Client: I'd like to understand which surface this minibinder covers before asking about changes. The target is a Sigma-70 family RNA polymerase sigma factor from a Deltaproteobacteria bacterium, possibly just one domain of it.
Target sequence: MRRERIVLDKTLRSLRKGRRDPAFREALEELHATCYRYLLQQLLPRLDQEAQVVVGEFFLDFLRRKRYLEIPREEEAARRWFFKEVAHFVLDRLRICAS
Starting binder: NPELSEEGRRINRLIFRIILYVYETGYEDEFERVLRRMLRGKPSAREILEILERFLEEIRRRN

In silico complex, binder last:
Amino acid sequence: MRRERIVLDKTLRSLRKGRRDPAFREALEELHATCYRYLLQQLLPRLDQEAQVVVGEFFLDFLRRKRYLEIPREEEAARRWFFKEVAHFVLDRLRICAS
Amino acid sequence: NPELSEEGRRINRLIFRIILYVYETGYEDEFERVLRRMLRGKPSAREILEILERFLEEIRRRN
């Protein structure tokens, strides 16, 4: 738990610096894996293949609109921002409450 | 602590690879349409892998 938060904070910091940061690609890959694991844990068993596709849509949009530049500087705010953004995106697309 | 199936890990890795590729080559809109079509069709993991692999091969062939 504590180690995972430290890794996430470093990941979000690297992404906030933008594409020129040498750790950007690795940070993006790490965030993608972390996001899927947490969402799967929260939405299991309903979301398997569909969740993977929606997470893909989120990250495509994240890159296209350069949303990594919107990551707050403060670590706790950055974590809250990210999980709120992905949760809203995924739940809206999957309409879990409507099903 | 749930873990991805082997097929799930392959899907996850392949989507990420394609995202990076289309972002650099300018095919983001085309990939977005593929992802949305797949979500509407509710495909199996095998079908997802086939669609993703065909898409990646097609884009690589164009470049």
């Amino acid at each position: 738990m504590r180690r995972e938060r430290i890794v996430l904070d470093k990941t979000l910091r690297s992404l906030r610096k933008g594409r020129r940061d040498p750790a950007f690609r690795e940070a993006l890959e790490e965030l993608h894996a972390t996001c899927y694991r947490y969402l799967l844990q929260q939405l299991l068993p309903r979301l398997d293949q569909e969740a993977q596709v929606v997470v893909g849509e989120f990250f495509l949009d994240f890159l296209r609109r350069k949303r990594y530049l919107e990551i707050p500087r403060e670590e706790e705010a950055a974590r809250r921002w990210f999980f709120k953004e992905v949760a809203h995106f995924v739940l809206d697309r999957l309409r879990i409450c409507a099903s | 602590n749930p873990e991805l199936s082997e097929e799930g890990r392959r899907i996850n890795r392949l989507i990420f690879r394609i995202i990076l590729y289309v972002y650099e080559t300018g095919y983001e809109d085309e990939f977005e349409r593929v992802l949305r079509r797949m979500l509407r069709g509710k495909p199996s993991a095998r079908e997802i892998l086939e669609i993703l692999e065909r898409f990646l091969e097609e884009i690589r062939r164009r470049n």

Consultant: It covers a mostly helical face that mixes greasy patches with charge. Helix 1 of the binder runs along the target's R25, L28, E29 and H32 on one side and Q52, G56 and L63 on the other. Helix 2 lies over V53, G56, E57 and L60, with R64 and R93 nearby. The binder's N-terminal loop reaches Y36 and Q41, and its helix 3 touches Q49. Every structure and binding outcome we discuss is a computer prediction; none has been measured in a laboratory.

Client: Start with Y23 in helix 1 and L35 in helix 2. How would you rate Y23F+L35W as a modification to the binder's binding?

Consultant: Harmful, most likely; the mutant is predicted to bind worse, so the parent sequence stays as it is. There, Y23 hydrogen-bonds to the target's R19 and packs against R19 and L63, while L35 packs on V53, G56 and E57. The mutant has no reliably predicted placement, so its new contacts can't be read. F23 lacks tyrosine's hydroxyl, so losing the bond to R19 may contribute, but the pair doesn't separate that from the bulkier W35.

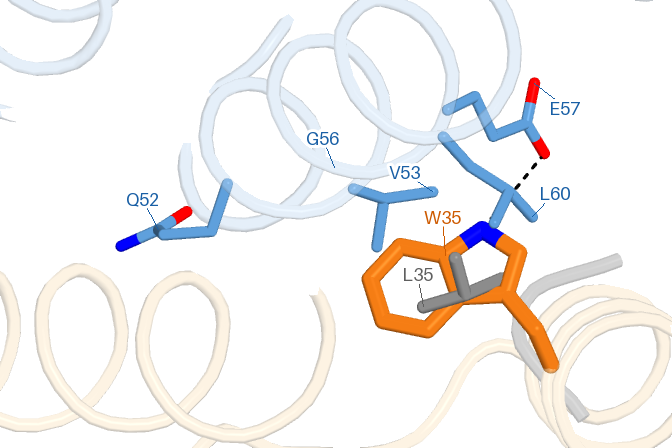
L35W beside the target's V53, G56, E57 and L60, with the old side chain in gray, the new one in orange and the target's residues in blue. Here and below, any dashes link polar atoms that lie close in one sampled model; the text goes by what most predictions agree on, which may be fewer bonds.

Client: Helix 2 also carries two acids, D29 and E32. If you tried D29I+E32K in the binder, what outcome for binding would you anticipate?

Consultant: A decline, by the predictions, and the parent sequence is kept. Both acids form salt bridges with the target's R64, and E32 also packs on L60. I29 has no charge to offer R64, and K32 brings a positive charge towards another one. That loss of charge pairing is a likely reason, though the model doesn't settle on a pose for the mutant and the two swaps aren't tested apart.

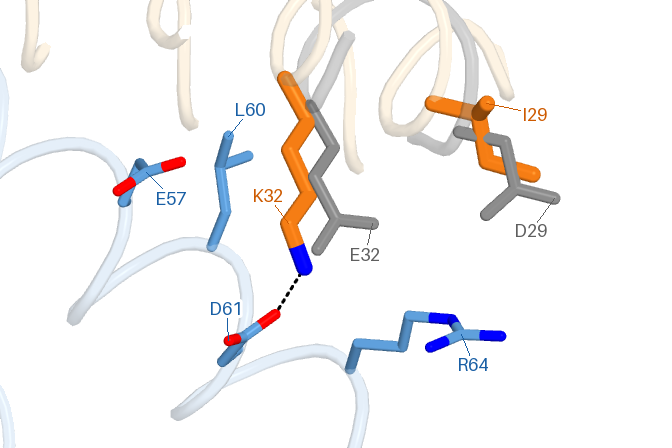
D29I and E32K near the target's R64, L60, E57 and D61.

Client: Now a gentler swap at E32, joined to one in helix 1: F16Y+E32Q. Is this mutant worse at binding than the parent sequence?

Consultant: Yes, worse, as predicted, so neither swap is carried forward. F16 packs on the target's L28, E29 and H32, and E32 holds its salt bridge with R64 while resting on L60. Q32 is similar in size to glutamate but neutral, so it can't keep that salt bridge, which may be part of the cost. Y16 adds a hydroxyl to a packed ring, and its share is unknown. The predicted pose is too uncertain to show what either new residue touches.

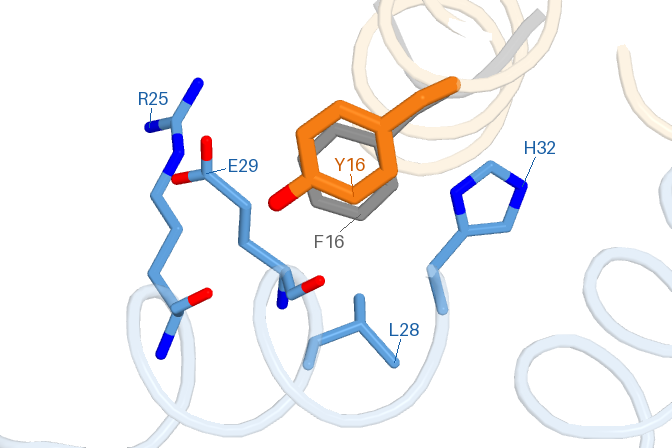
F16Y beside the target's R25, L28, E29 and H32.

Client: E28 is another acid in helix 2. Is binding impaired by E28T?

Consultant: No, it's predicted to be preserved, at about the parent's level. The parent sequence stays in place all the same. E28 packs on the target's L60, and T28 does too. The swap removes a negative charge, but E28 has no salt bridge in this parent, which probably explains why the loss costs so little.

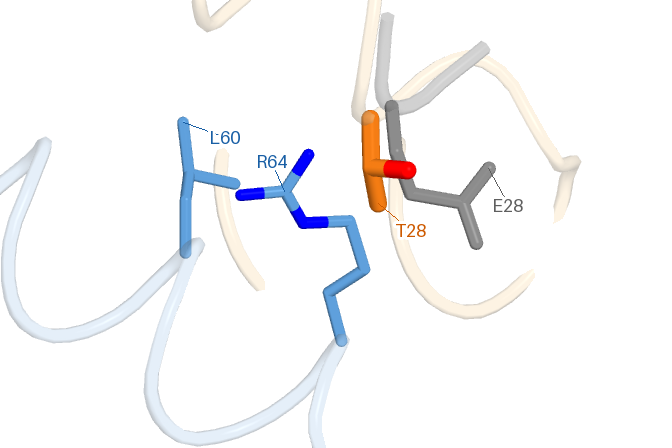
E28T beside the target's L60 and R64.

Client: Keep the acid there but shorten it, and change M38 further along the same helix. Which better describes E28D+M38H: a stronger binder than the parent sequence, or a weaker one?

Consultant: A weaker one, and by a large margin in the predictions; the parent sequence remains. E28 packs on the target's L60, while M38 only grazes V53. D28 is shorter than glutamate, and H38 is more polar than methionine. Those modest starting contacts don't explain so large a drop, and without a dependable pose for the mutant, the blame can't be assigned to either swap.

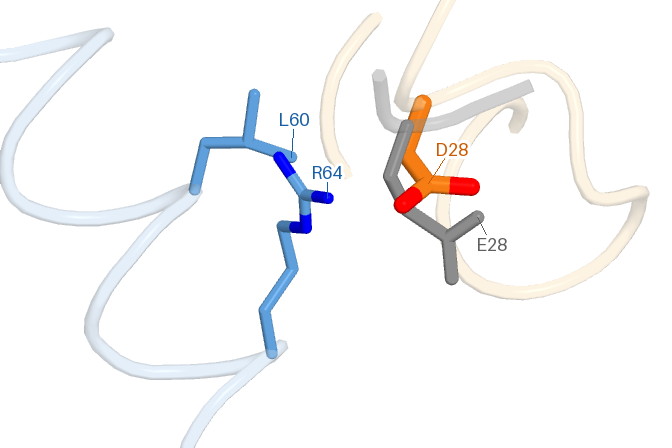
E28D beside the target's L60 and R64.

Client: Next, L20 in helix 1 and R36 in helix 2. How do you rate L20Q+R36N?

Consultant: Harmful, most likely, with a large predicted loss. The parent sequence is unchanged. L20 packs on the target's R25. R36 sits uncomfortably near R93, another positive charge, while its backbone hydrogen-bonds to E57. N36 would remove the charge clash, so any relief there evidently doesn't rescue the mutant. Q20 puts a polar group where leucine was packed, a plausible source of harm, but the placement is unreliable and the swaps came together.

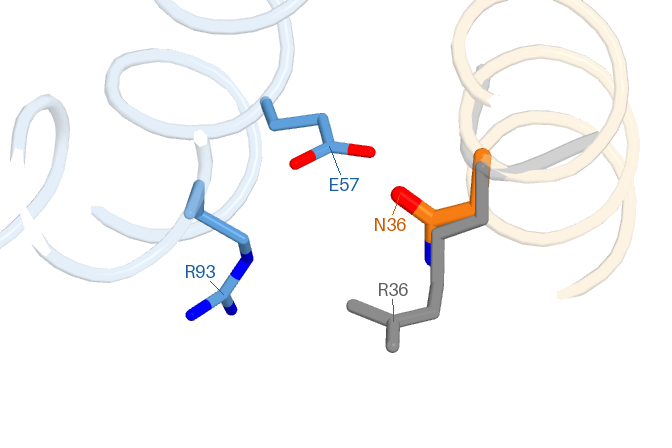
R36N, laid onto the earlier design's pose, near the target's E57 and R93.

Client: Suppose the very first residue and F31 in helix 2 change together. What would you anticipate for binding from N1E+F31Q?

Consultant: A decline, and a large one in the predictions, so the parent sequence holds. N1, in the loop, has no steady contact with the target. F31 packs on L60. Replacing that aromatic ring with a polar glutamine probably weakens greasy packing, although E1 isn't ruled out as a contributor. Again, no trustworthy pose emerges to show where the new side chains go.

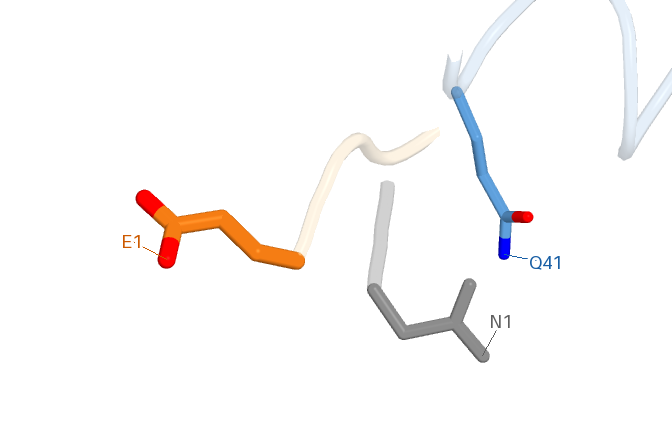
N1E near the target's Q41.

Client: Back to helix 1, with two residues that both hydrogen-bond to the target: N12 and Y23. Is the N12S+Y23D mutant worse at binding than the parent sequence?

Consultant: No, it's predicted to be better, and both swaps are carried forward into a new parent sequence. N12 gives up its hydrogen bond to the target's H32, and S12 packs on Y36 instead. Y23 trades its hydrogen bond to R19 for a salt bridge from D23, which still packs on L63. I15 also gains packing on V53. The opposite charges of D23 and R19 offer a reasonable explanation, but the pair doesn't isolate either swap.

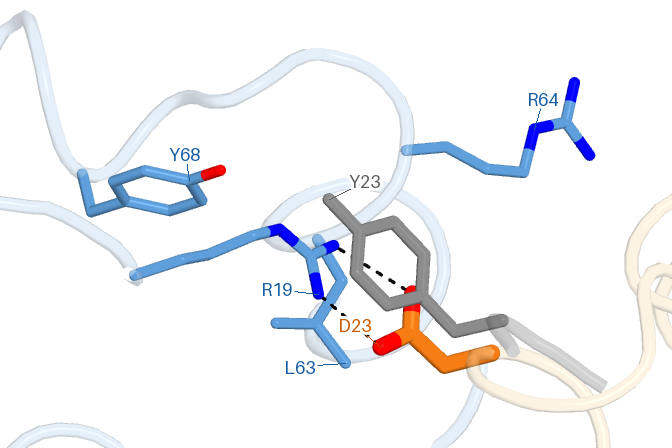
Y23D near the target's R19, L63, R64 and Y68.

Client: With S12 and D23 in place, what about a larger side chain at I11, also in helix 1? Is binding impaired by I11Y?

Consultant: Yes, impaired, according to the predictions, and I11 stays. In the parent sequence it only brushes the target's Q52. Y11 packs on Q49 and Q52 and hydrogen-bonds to Q52, which looks like a gain. Meanwhile A45 in helix 3 loses its packing on Q49. The bulkier ring may disturb that neighbouring contact, but the contact changes don't fully explain the result.

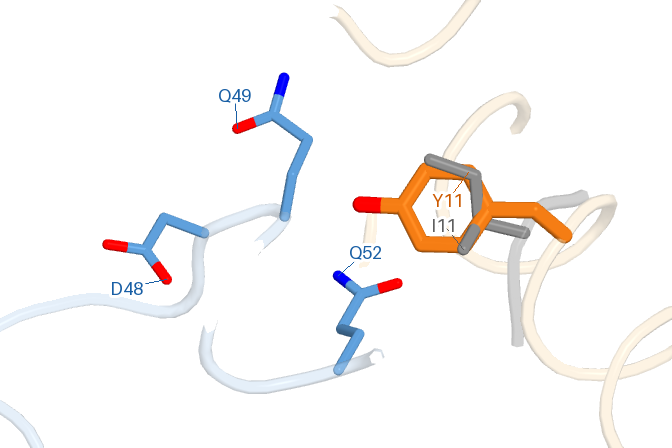
I11Y beside the target's D48, Q49 and Q52.

Client: S12 is now part of the parent. Would S12V make a stronger binder than that parent, or a weaker one?

Consultant: A weaker one, with a large predicted drop; S12 is retained. It packs on the target's Y36. Valine is close in size but swaps the hydroxyl for a purely greasy group, so the site may prefer some polarity. This is a single swap, so the loss belongs to it, but the parent's one packing contact doesn't account for its size, and V12 has no reliably modelled position.

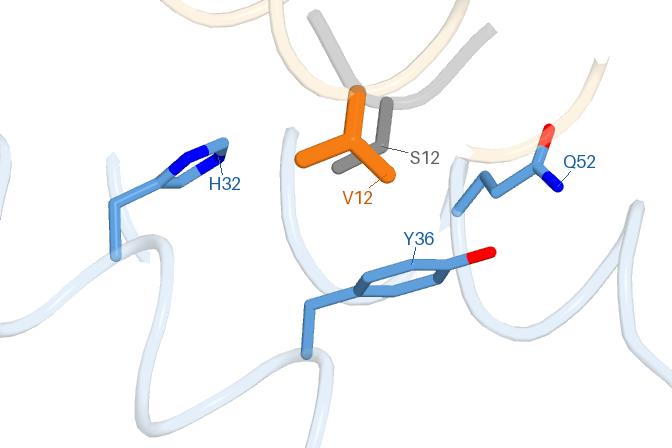
S12V near the target's H32, Y36 and Q52.

Client: Consider trimming I19 in helix 1 and changing the charged residue at 36 in helix 2. How would you rate I19V+R36K?

Consultant: Beneficial, most likely. The predictions favor this mutant, and V19 and K36 join the parent sequence. I19 packs on the target's G56 and L60; V19 packs on F59 and L60. R36 sits near the like-charged R93, whereas K36 lightly touches E57. Elsewhere, F16 gains packing on F59, and K42 forms a salt bridge with E50. Those added contacts may explain the gain, but it can't be credited to either swap alone.

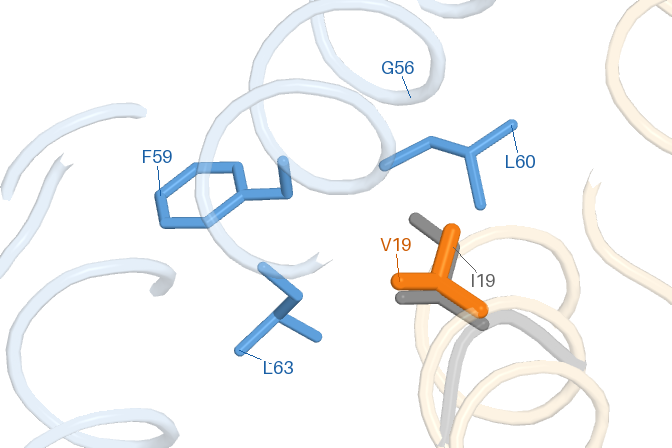
I19V beside the target's G56, F59, L60 and L63.

Client: Now two positions in the middle of helix 1. If you tried S12P+I15E, what would you expect for binding?

Consultant: A large decline, in the predictions, so S12 and I15 remain. P12 still packs on the target's Y36. I15 packs on V53; E15 instead hydrogen-bonds to Y36 and to the backbone of G56, and packs on G56. L4 in the loop loses its packing on Y36. New hydrogen bonds evidently don't compensate here. Proline is generally a poor fit inside a helix, which is a likely problem, but E15 shares the trial.

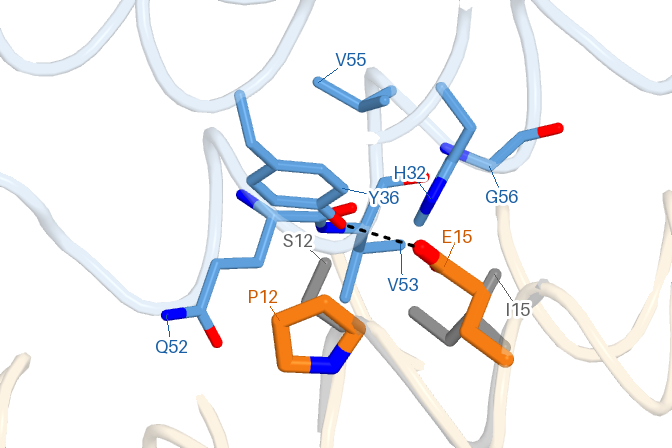
S12P and I15E near the target's H32, Y36, Q52, V53, V55 and G56.

Client: G8 is near the start of helix 1 and has no side chain. Is the G8L mutant worse at binding than the parent sequence?

Consultant: No, it's better as predicted, and L8 is carried forward. G8 barely meets the target's Y36 and Q52. L8 packs on D48 and Q49, while I15 gains packing on Q52 and the backbone of P43 hydrogen-bonds to Q49. Since this is a single swap, the gain can be assigned to it. Glycine had nothing to bury, so the added greasy surface is probably what helps.

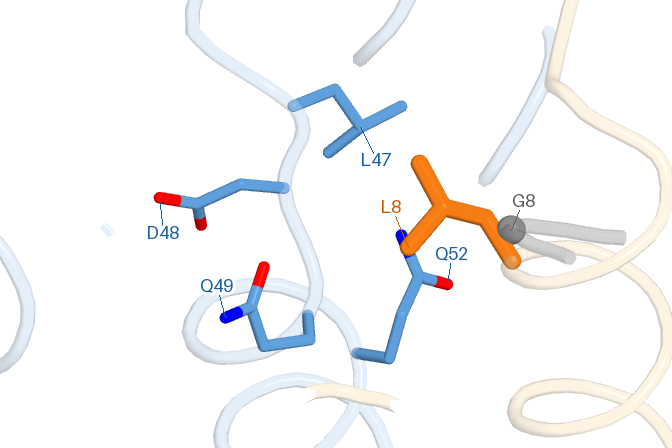
G8L beside the target's L47, D48, Q49 and Q52.

Client: Does that site need the whole leucine? Is binding impaired by L8A?

Consultant: Yes, impaired, by the predictions, so L8 stays. A8 only skims the target's L47, D48 and Q52, where L8 packs on D48 and Q49. P43 loses its backbone hydrogen bond to Q49. S12 does pick up packing on Q52, but K36 comes near the like-charged R93. Alanine's smaller side chain probably fills the site too thinly.

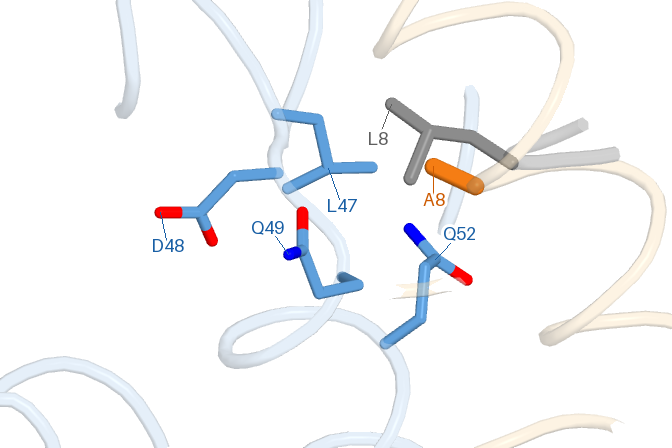
L8A beside the target's L47, D48, Q49 and Q52.

Client: Next is R9 in helix 1 together with L39 in helix 2, where a greasy residue becomes charged. Which describes R9K+L39R better, a stronger binder than the parent sequence or a weaker one?

Consultant: A stronger one, the predictions say, and K9 and R39 enter the parent sequence. Residue 9 has no steady target contact before or after. L39 packs on the target's E50, V53 and V54. R39 packs on E50, V54, E57 and R93, and forms a salt bridge with E57 despite the like charge of R93. That pairing of opposite charges may help, though R9K was changed at the same time.

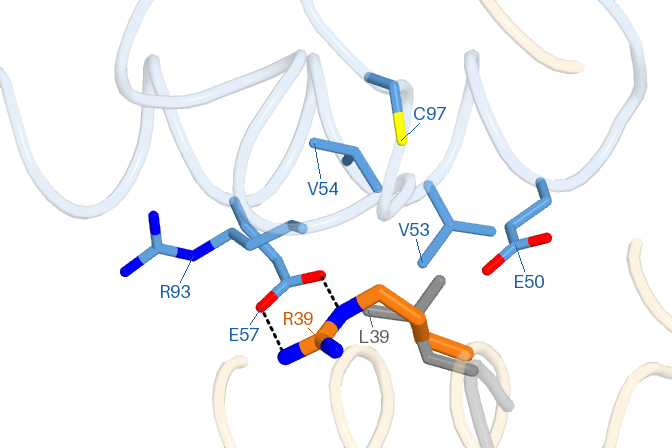
L39R near the target's E50, V53, V54, E57, R93 and C97.

Client: What if 39 goes back to leucine while D23 becomes aromatic? How would you rate D23F+R39L?

Consultant: Neutral, most likely: predicted binding is about the same, and the parent sequence keeps D23 and R39. F23 loses the salt bridge with the target's R19 but packs on R19 and L63. L39 gives up the salt bridge with E57 and regains packing on V53. S12 now hydrogen-bonds to Y36, and K36 forms its own salt bridge with E57. Those new contacts may offset the lost ones, though the pair could also hide opposing effects.

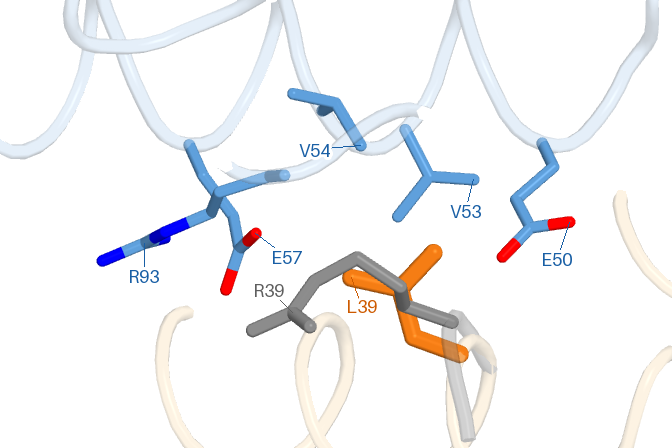
R39L near the target's E50, V53, V54, E57 and R93.

Client: Try aromatic rings at both leucines near the front of the binder, L4 in the loop and L8 in helix 1. What outcome would you anticipate for L4F+L8F?

Consultant: A decline, as predicted, so both leucines stay. L4 packs on the target's Y36, L40 and L47; F4 keeps only L40 and L47. L8 packs on D48, Q49 and Q52; F8 packs on Y36, L47, D48 and Q52, and its backbone hydrogen-bonds to Q52. L35 gains packing on G56, but P43 loses its backbone hydrogen bond to Q49. With gains and losses mixed, the contacts don't clearly explain the drop.

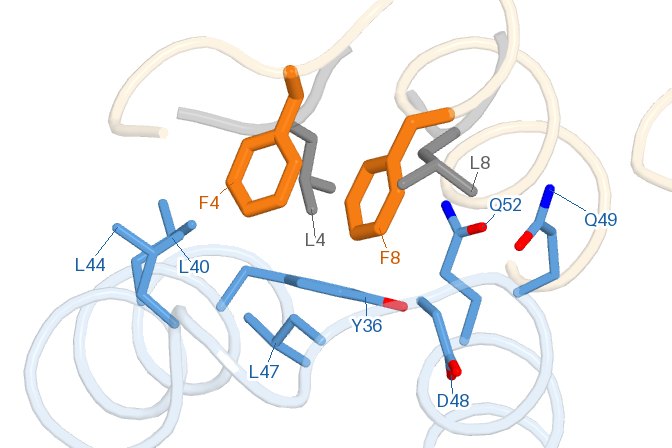
L4F and L8F among the target's Y36, L40, L44, L47, D48, Q49 and Q52.

Client: And E3, just before L4 in the loop? Is the E3M mutant worse at binding than the parent sequence?

Consultant: No, they're comparable in the predictions, and E3 stays. It barely reaches the target's L40, and M3 has no steady contact at all. S12 gains a hydrogen bond to Y36, without a clear predicted benefit. A residue this loosely engaged probably has little to lose.

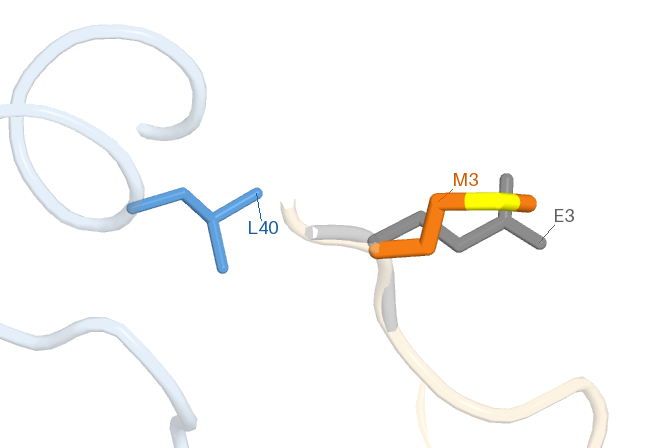
E3M near the target's L40.

Client: Which sequence is the overall best, then, and how does it compare with the start?

Consultant: It's the parent sequence that E3M was compared with. It carries G8L, R9K, N12S, I19V, Y23D, R36K and L39R, and is predicted to bind far better than the starting design. Its modelled interface is confident.
Final binder: NPELSEELKRISRLIFRIVLYVDETGYEDEFERVLKRMRRGKPSAREILEILERFLEEIRRRN

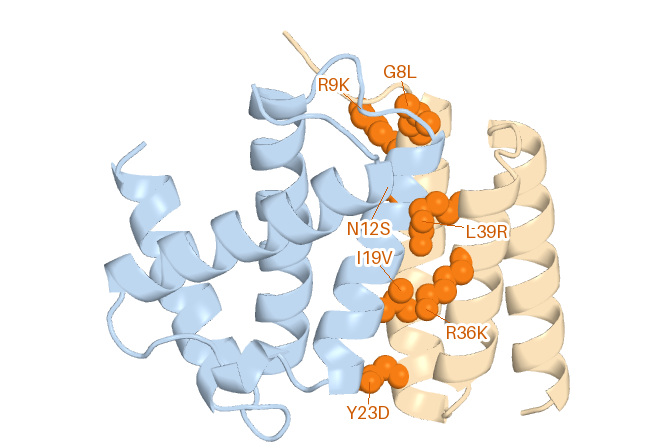
The whole final complex, with the target in pale blue, the binder in pale orange and the side chains that differ from the start as orange spheres.

Client: So what does this target want from a binder?

Consultant: The predictions favor a greasy core edged with well-placed charge. In helix 1, position 8 has the clearest lesson: leucine beats both glycine and alanine against the target's D48 and Q49. Phenylalanine there did poorly, but only alongside L4F. Keep position 12 small and polar; serine works, and valine alone is costly. Isoleucine is the better choice at 11, even though tyrosine makes more contacts.

F16, V19 and L20 cover L28, F59, L60 and R25, and F31 suits the area around L60. Keeping these side chains greasy is sensible, though the polar swaps at 16, 20 and 31 were all tested in pairs. The same doubt applies to keeping I15 rather than glutamate.

For charge, keep D29 and E32 facing R64. Both trials that neutralized or reversed E32 did worse, each with a second swap involved. At 23, aspartate can pair with R19, but an aromatic may also serve. At 39, both arginine, which pairs with E57, and leucine, which packs on V53, appear workable. Lysine at 36 belongs to a favored pair, and K42 can reach E50.

E28T and E3M suggest freedom to change those two positions, but E28D+M38H warns against assuming every swap at 28 is safe. Above all, avoid losing greasy packing or placing positive charge against R64, and don't judge a swap by its number of contacts alone: I11Y gains contacts and is still predicted to bind worse.